# Substitutions in a minibinder against an ASCH domain-containing protein

The target is an ASCH domain-containing protein from Alphaproteobacteria.

Target sequence: MKHLIEVYPFAYHKILGGQRKIDLRLYLKRFHNIRVGDTIEYVNAETKSCLLREVKGIALFQDFKTLIDMLPPEMIGYHDREEIRLRVERQYSKEEQQKYGVCALFIAEPETAKVVKMNFLERSA

Starting binder sequence: DEEEESDEDEEERAKKILKRLEKIIDEAKKLIDILEKNFKDDEIYQAFAELLKKIQKKLQEEIEKYKETGEIEDLEKALDLVKGMKIQFKVDN

Co-folded model of the target and the binder:
Amino acid sequence: MKHLIEVYPFAYHKILGGQRKIDLRLYLKRFHNIRVGDTIEYVNAETKSCLLREVKGIALFQDFKTLIDMLPPEMIGYHDREEIRLRVERQYSKEEQQKYGVCALFIAEPETAKVVKMNFLERSA
Amino acid sequence: DEEEESDEDEEERAKKILKRLEKIIDEAKKLIDILEKNFKDDEIYQAFAELLKKIQKKLQEEIEKYKETGEIEDLEKALDLVKGMKIQFKVDN
């Protein structure tokens, strides 16, 4: 199954470049049907470029603080857990985290790992 | 309207929480062994193993605090950590 997630250019390029292998998100309702083995299509919000990743695992937690403490920061794309914590605290309130929960999506190149330009052009049309 | 919990009821609840936490710790140990033995060259699966190790360590720390303090709040903190927690991964081949 394929799921679409639109991301800011910074996040898009971290995923594209391989620095981000763990994608942290509020566990919004639209993500509740994501299953291990599914494909995520990440779309750059500015350029509309897209890339594919396979979901290798999912971790659901009550808050980002606990989740970040247990993950390697370099796989999220940072050197320092404190930088990650500061970013998530600015972006998501404690109320939002309690309401929705949080998740970590563990992502890798699909086993048939070709991002095909035709798929992007078809979607853009 | 909620009533005070008696000392005997609190002790019974603590025993139930401990049993549940020990079961989770044992499950984590089994999964860690599988991941480390079979997927040692896969950084994503090693990240899962490290995640499980950190959960295991945190639960043990709270249990140890309970043993020192006798305060059930330490066990409840550990239970709250894993409450609503779900970790899923795919084992290929």

Every structure and outcome here comes from computed predictions of the interface, not from measurement.

## Candidate 1

Q: Is the Phe89Val, Asp92His variant predicted to bind the target more tightly than the starting design?

A: No, predicted binding is essentially unchanged. Binder position 89, in a loop, only grazes the target with either side chain. Further along, His92 removes a like-charge pairing with the target's Glu111, rests against its Val115 and hydrogen-bonds to its backbone at Thr112 and Val116. These contacts look useful but bring no net gain, so the starting design stays.

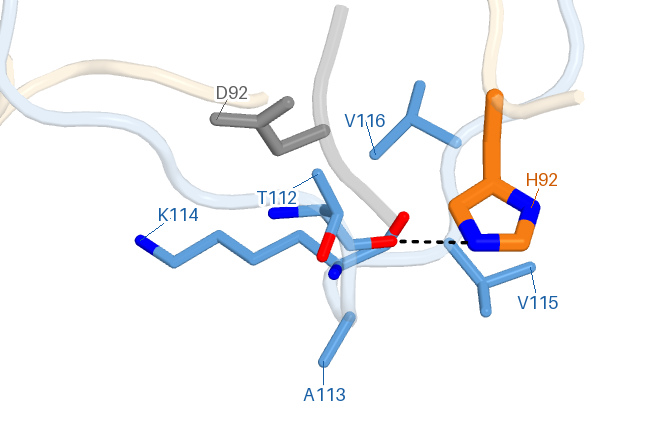
Asp92His beside target residues Thr112 to Val116, with the old binder laid onto the new pose, the old side chain gray, the new one orange and target residues blue. Dashes in these pictures mark polar contacts in a single prediction; the text follows the consensus of the predictions, so the two can differ.

## Candidate 2

Q: With Leu52Phe and Gln88Phe, would the binder be expected to hold the target more firmly?

A: Yes, more firmly. Gln88, on the binder's strand, offers only a backbone hydrogen bond to the target's Ile58. Phe88 keeps that bond and lays its ring against the target's Ile58 and Leu60. Covering these hydrophobic side chains is a plausible source of the gain, although Phe52, which has no lasting target contact, could help from within the binder's second helix. Both substitutions are carried forward.

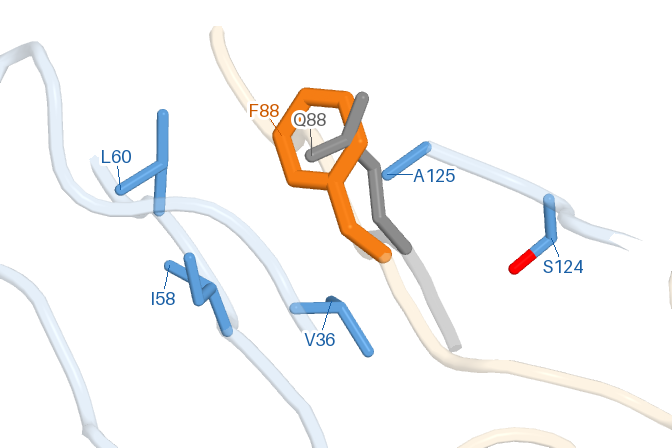
Gln88Phe with the target's Val36, Ile58 and Leu60.

## Candidate 3

Q: With Leu51Glu, is predicted binding tightened or loosened?

A: Greatly loosened, by the look of it. Leu51, in the binder's second helix, sits against the target's Met70, whereas glutamate merely brushes Asp69, Met70 and Arg81. The binder shifts, and its Glu43 loses a salt bridge to the target's Lys21. A charged group is probably a poor replacement for leucine on this greasy surface. Leu51 stays.

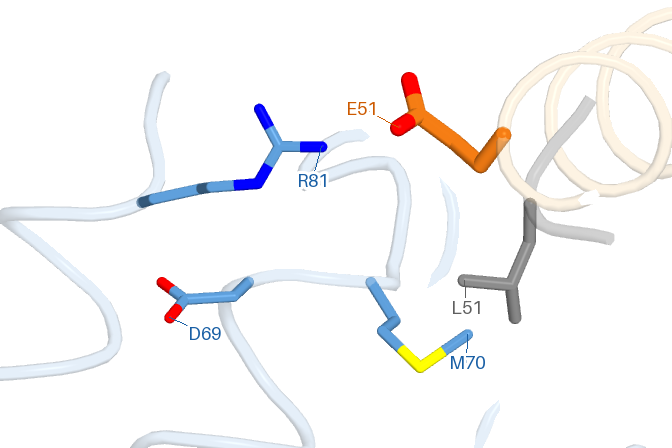
Leu51Glu near the target's Asp69, Met70 and Arg81, with the old binder laid onto the new pose.

## Candidate 4

Q: Is the Phe48Tyr, Lys86His, Phe89Ile variant predicted to bind more tightly than the best design so far?

A: No; predicted binding is far weaker. Tyr48, in the binder's second helix, keeps phenylalanine's contacts with the target's Gly57 and Phe106 and adds a hydrogen bond to the backbone of its Ile58. His86 meets the target's Leu60 as lysine does, and position 89 remains marginal. These contacts do not explain the loss, and none of the three substitutions is kept.

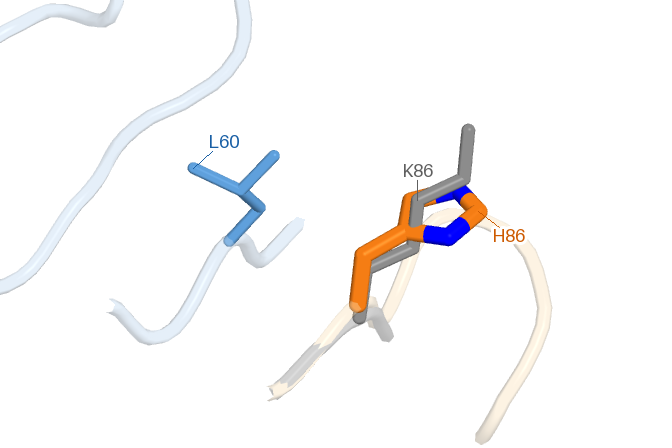
Lys86His beside the target's Leu60.

## Candidate 5

Q: Given Phe48Lys, Phe88Tyr and Val91Ile, would the binder be expected to grip the target more firmly?

A: No, much less firmly. The binder's Lys48 still reaches the target's Phe106 but trades Gly57 for Lys56, to whose backbone it hydrogen-bonds. Tyr88 loses the target's Leu60, Ile91 makes no lasting contact, and the pose moves. Placing a charge where an aromatic ring sat may be costly, though the blame cannot be divided. The candidate is dropped.

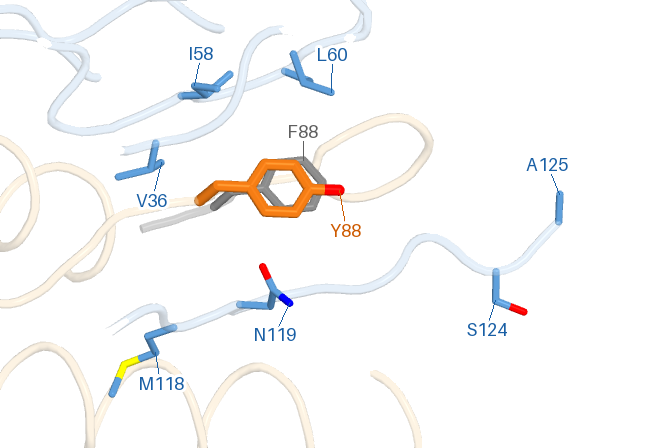
Phe88Tyr with the target's Val36, Ile58 and Leu60.

## Candidate 6

Q: Do Glu43Tyr, Met85Leu and Phe88Trp tighten or loosen predicted binding?

A: They appear to loosen it. The binder's Tyr43 still touches the target's Lys21 and Met75 but, being uncharged, cannot form the salt bridge. Leu85 keeps the target's Phe61 and loses Met70, while Trp88 preserves phenylalanine's contacts. The binder shifts and gains a salt bridge from its Lys58 to the target's Asp69, which evidently does not make up the difference. Nothing is carried forward.

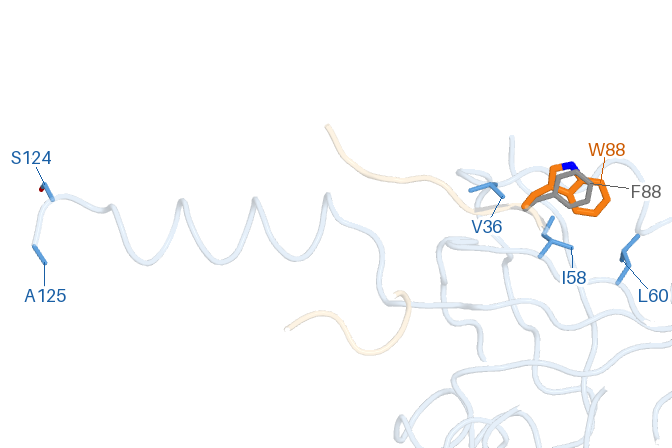
Phe88Trp with the target's Val36, Ile58 and Leu60.

## Candidate 7

Q: Is the variant with Phe48Tyr alone predicted to bind more tightly than the best design so far?

A: No; predicted binding is much weaker, enough that this substitution could account for candidate 4. The ring still lies against the target's Gly57 and Phe106, and the added hydroxyl bonds to the backbone of its Ile58. Perhaps the site is too snug for the extra atom, or the bond does not repay stripping water from the hydroxyl. An added hydrogen bond is no guarantee of improvement. Phe48 stays.

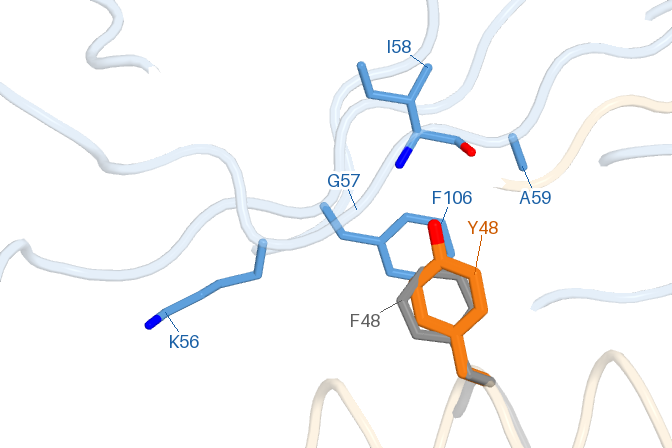
Phe48Tyr among the target's Lys56, Gly57, Ile58, Ala59 and Phe106.

## Candidate 8

Q: Would Ile44Ala, Lys54Gln and Met85Arg be expected to give the binder a firmer hold?

A: No, a far weaker one, and the complex cannot be modelled with confidence. In the best design so far, Ile44 touches the target's Lys56, Phe106 and Ala108, Lys54 bonds to the backbone of its Asp69, and Met85 lies against its Phe61 and Met70. Shrinking the isoleucine and putting a charge beside hydrophobic residues are both plausible causes. All three substitutions are discarded.

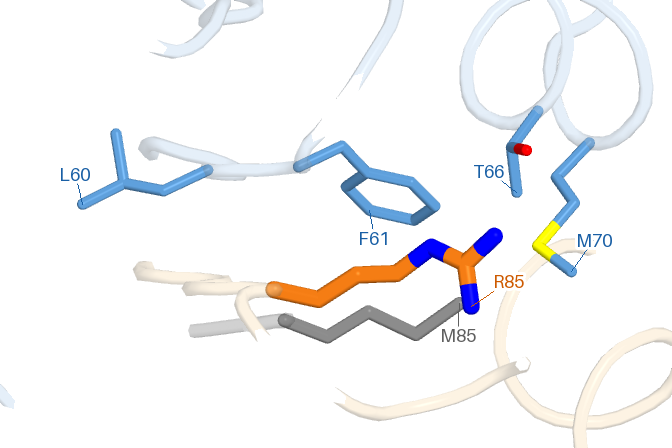
Met85Arg near the target's Leu60, Phe61, Thr66 and Met70, with the variant laid onto the earlier design's pose.

## Candidate 9

Q: With Ala47Ile and Lys83Arg, is predicted binding tightened or loosened?

A: Loosened, it seems. Ala47, in the binder's second helix, meets the target's Pro72 and Met75, and isoleucine reaches Ile22 and Phe106 as well. In the third helix, Arg83 gives up lysine's contact with the target's Gln62. The branched isoleucine may crowd a space that suits alanine, but its effect is not isolated. The pair is set aside.

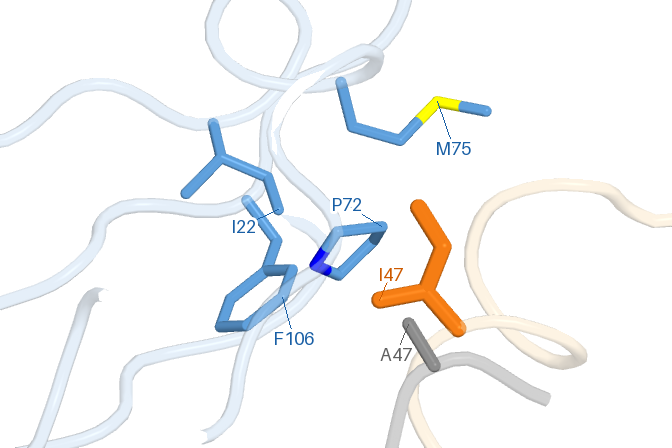
Ala47Ile among the target's Ile22, Pro72, Met75 and Phe106.

## Candidate 10

Q: Is the Met85Phe, Lys86Glu variant predicted to bind more tightly than the best design so far?

A: No; predicted binding is weaker. Phe85, in the loop before the binder's strand, keeps the target's Phe61 and Met70 and adds Thr66. Glu86 retains both the backbone bond and the packing with the target's Leu60. With these contacts intact, the cause is unclear; added bulk or the reversed charge could be responsible. Neither substitution is kept.

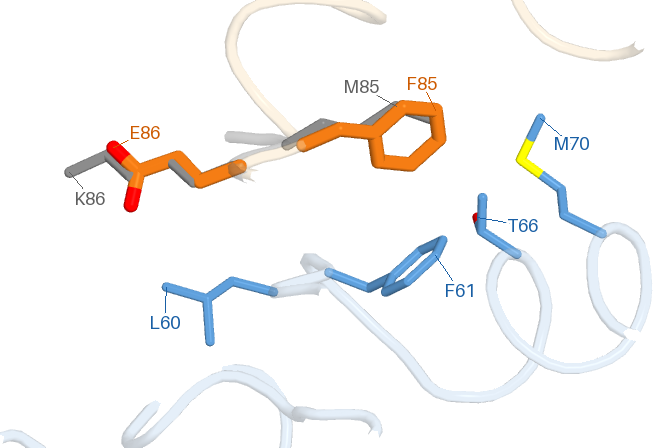
Met85Phe and Lys86Glu with the target's Leu60, Phe61, Thr66 and Met70.

## Candidate 11

Q: If it carried Lys54Arg, would the binder be expected to hold on more firmly?

A: No, about as firmly as before. Near the end of the binder's second helix, either side chain bonds to the backbone of the target's Asp69, leans on its Met70 and puts a positive charge near its Arg81. The pose shifts, but the similar chemistry probably explains the similar outcome. Lys54 stays.

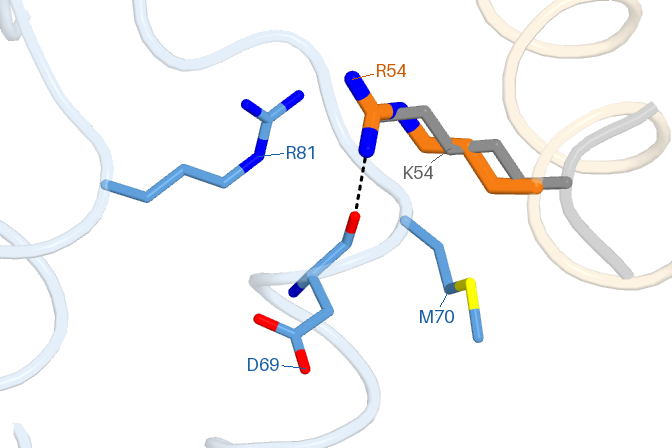
Lys54Arg with the target's Asp69, Met70 and Arg81.

## Candidate 12

Q: Is predicted binding tightened or loosened by Ala47Ile, Phe48Tyr and Leu51Tyr?

A: Sharply loosened, it appears, with no reliable placement of the binder. All three substitutions enlarge side chains on the helix face that meets the target's Met70, Pro72, Met75 and Phe106. Overcrowding is a reasonable guess, but Phe48Tyr already causes a large predicted loss alone, so little can be concluded about the other two. The candidate is dropped.

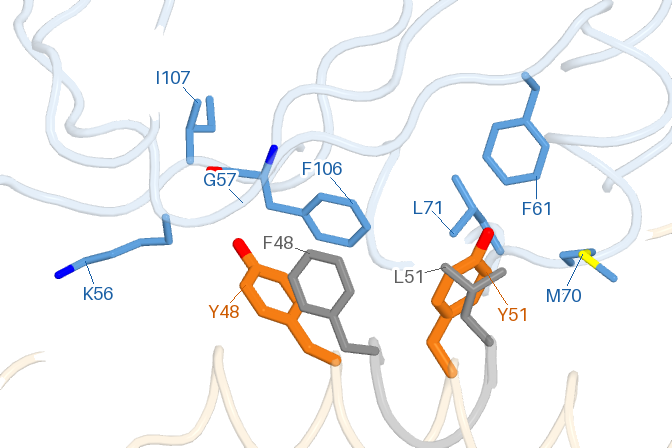
Phe48Tyr and Leu51Tyr with the target's Gly57, Phe61, Met70, Leu71 and Phe106.

## Candidate 13

Q: Is the Ala47Phe, Leu51Ala, Lys86Met variant predicted to bind more tightly than the best design so far?

A: No; predicted binding is far weaker, and the binder's position is again uncertain. A ring replaces the methyl group facing the target's Pro72 and Met75, while the leucine covering its Met70 is cut back. This may create a bump and a hollow on neighboring helical turns. The part played by Met86, on the binder's strand, is unknown. None is kept.

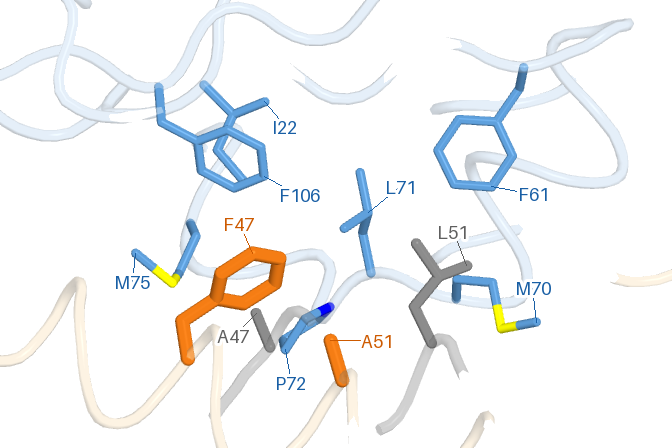
Ala47Phe and Leu51Ala with the target's Phe61, Met70, Pro72, Met75 and Phe106.

## Candidate 14

Q: With Val91Leu, would the binder be expected to hold the target more firmly?

A: Yes, more firmly. Neither valine nor leucine makes a lasting target contact from the binder's terminal loop, so contacts do not explain the gain. Leucine might help settle the segment that follows the strand, but that is conjecture. Val91Leu joins the best design so far.

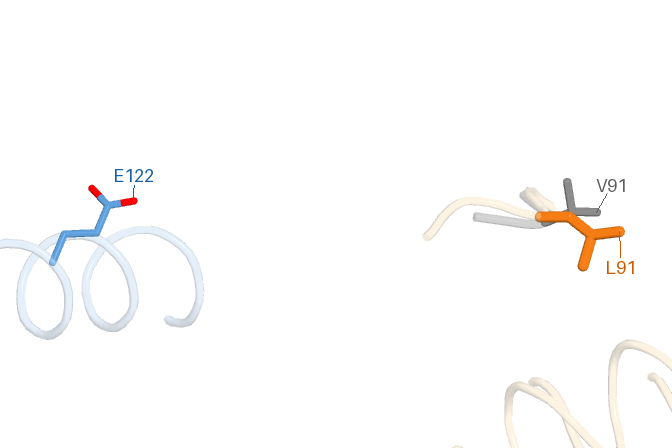
Val91Leu with the target's Glu122.

## Candidate 15

Q: With Phe48His, Lys90Glu and Asn93Val, is predicted binding tightened or loosened?

A: Seemingly neither. The binder's His48 keeps the target's Phe106 but loses Gly57. Glu90 touches the target's Val36 as lysine does, and position 93 stays free of lasting contacts. Unless the other substitutions mask a loss, position 48 accepts a compact polar ring, suggesting that tyrosine's difficulty is one of fit more than polarity. The best design so far stands.

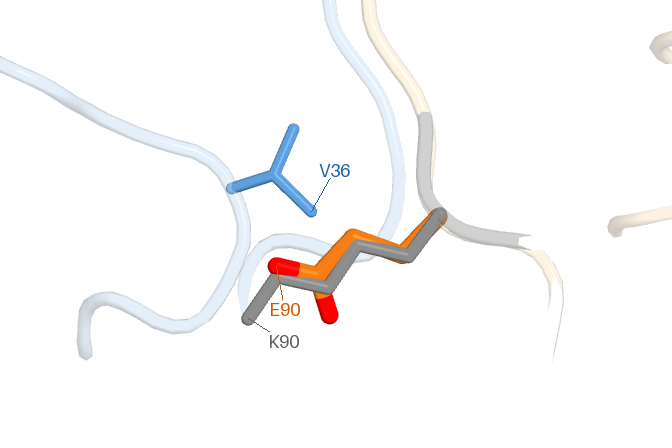
Lys90Glu beside the target's Val36.

## Candidate 16

Q: Is the Lys90Glu, Asp92His variant predicted to bind more tightly than the best design so far?

A: No, predicted binding is essentially unchanged. Binder position 90 meets the target's Val36 with either charge, probably through the side chain's carbon stem. His92 makes none of the lasting contacts it shows in candidate 1, which hints at a loosely placed tail. Neither substitution is adopted.

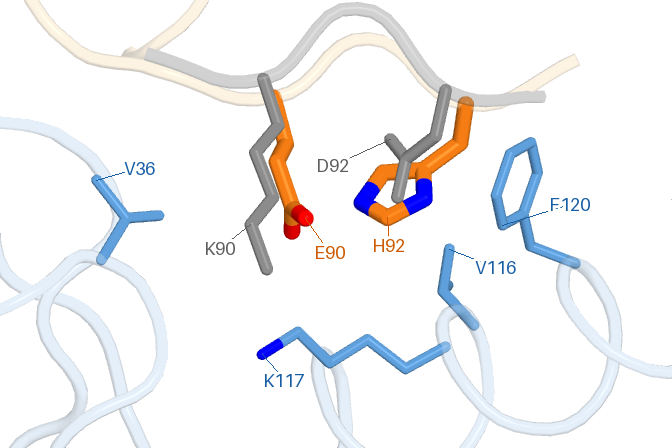
Lys90Glu and Asp92His with the target's Val36, Val116, Lys117 and Phe120.

## Candidate 17

Q: Given Ile34Ala, Phe48His and Lys54Asn, would the binder be expected to grip more firmly?

A: No, about as firmly as before. Position 34, in the binder's first helix, has no regular target contact, and His48 again keeps only the target's Phe106. Asn54 moves its hydrogen bond from the target's Asp69 backbone to that of Met70 and removes the positive charge near Arg81. Small gains and losses may cancel. The best design so far is retained.

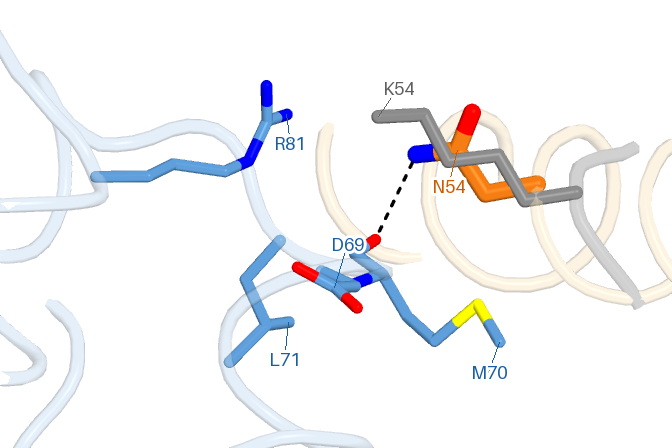
Lys54Asn with the target's Asp69, Met70, Leu71 and Arg81.

## Candidate 18

Q: Do Ala47Tyr, Leu51Phe and Phe88Met tighten or loosen predicted binding?

A: They loosen it greatly, by the look of it. Yet the binder's Tyr47 adds a hydrogen bond to the target's Glu74, Phe51 extends beyond Met70 to the target's Ala59 and Phe61, and Met88 still covers its Ile58 and Leu60. Only the touch between binder Met85 and target Met70 disappears. The contacts explain little, though two new rings may keep the helix from seating comfortably. All three are discarded.

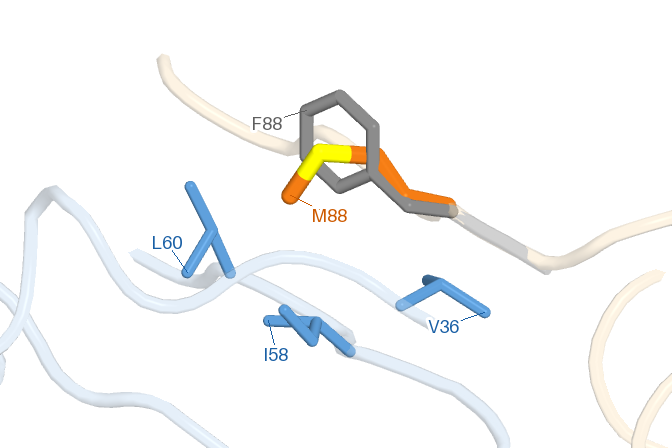
Phe88Met with the target's Val36, Ile58 and Leu60.

## Candidate 19

Q: Is the Leu31Phe, Lys83Arg, Met85Thr variant predicted to bind more tightly than the best design so far?

A: Yes, it is predicted to bind more tightly. Binder positions 31 and 83 have no lasting target contact before or after. The smaller Thr85 keeps the target's Phe61 and releases its Met70, while the binder's Leu51 regains contact with Phe61. Threonine may leave room for that packing, or Phe31 may steady the binder's fold; no single substitution can be credited. All three are carried forward.

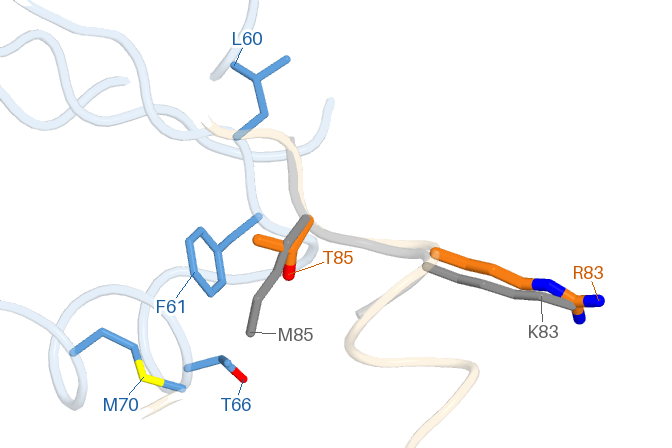
Met85Thr and Lys83Arg with the target's Leu60, Phe61, Thr66 and Met70.

## The best design and what the target wants

Candidate 19 is the best design overall and is predicted to bind far better than the start, with a confidently modelled interface. It carries Leu31Phe, Leu52Phe, Lys83Arg, Met85Thr, Gln88Phe and Val91Leu.

Final binder sequence: DEEEESDEDEEERAKKILKRLEKIIDEAKKFIDILEKNFKDDEIYQAFAELFKKIQKKLQEEIEKYKETGEIEDLEKALDLVRGTKIFFKLDN

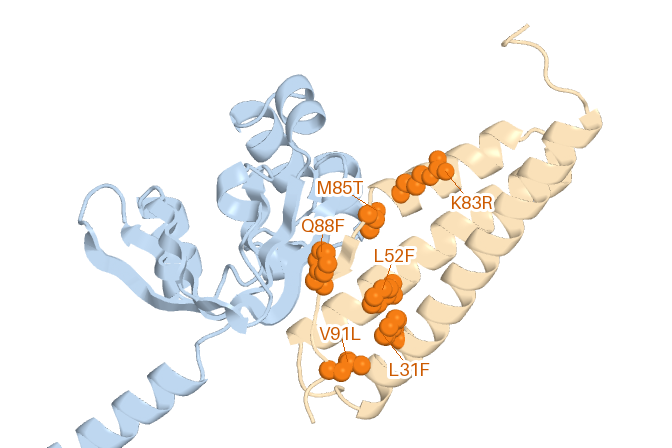
The whole final complex, with the target pale blue, the binder pale orange and side chains that differ from the start as orange spheres.

The predictions favor a closely fitted, mostly hydrophobic face on the binder's second helix. Ile44 and Phe48 meet the target's Phe106, little Ala47 meets its Met75, and Leu51 and Ile55 cover its Met70. Position 48 suits phenylalanine and seems to tolerate histidine. At the edges, Glu43 pairs with the target's Lys21, and position 54 accepts lysine, arginine and apparently asparagine.

They also favor a binder strand whose backbone bonds to the target's Leu60 and Ile58 through positions 86 and 88, with phenylalanine at 88 covering both side chains and threonine at 85 beside the target's Phe61. Leucine is preferred to valine at binder position 91 for reasons the contacts do not reveal, while charge at 90 and 92 seems to matter little.

The clearest things to avoid are tyrosine at binder position 48 and glutamate at 51, each a large predicted loss by itself. Every candidate that enlarges Ala47 also fares worse, though always alongside other substitutions. Against this target, the predictions reward side chains that fit more reliably than side chains that simply touch more.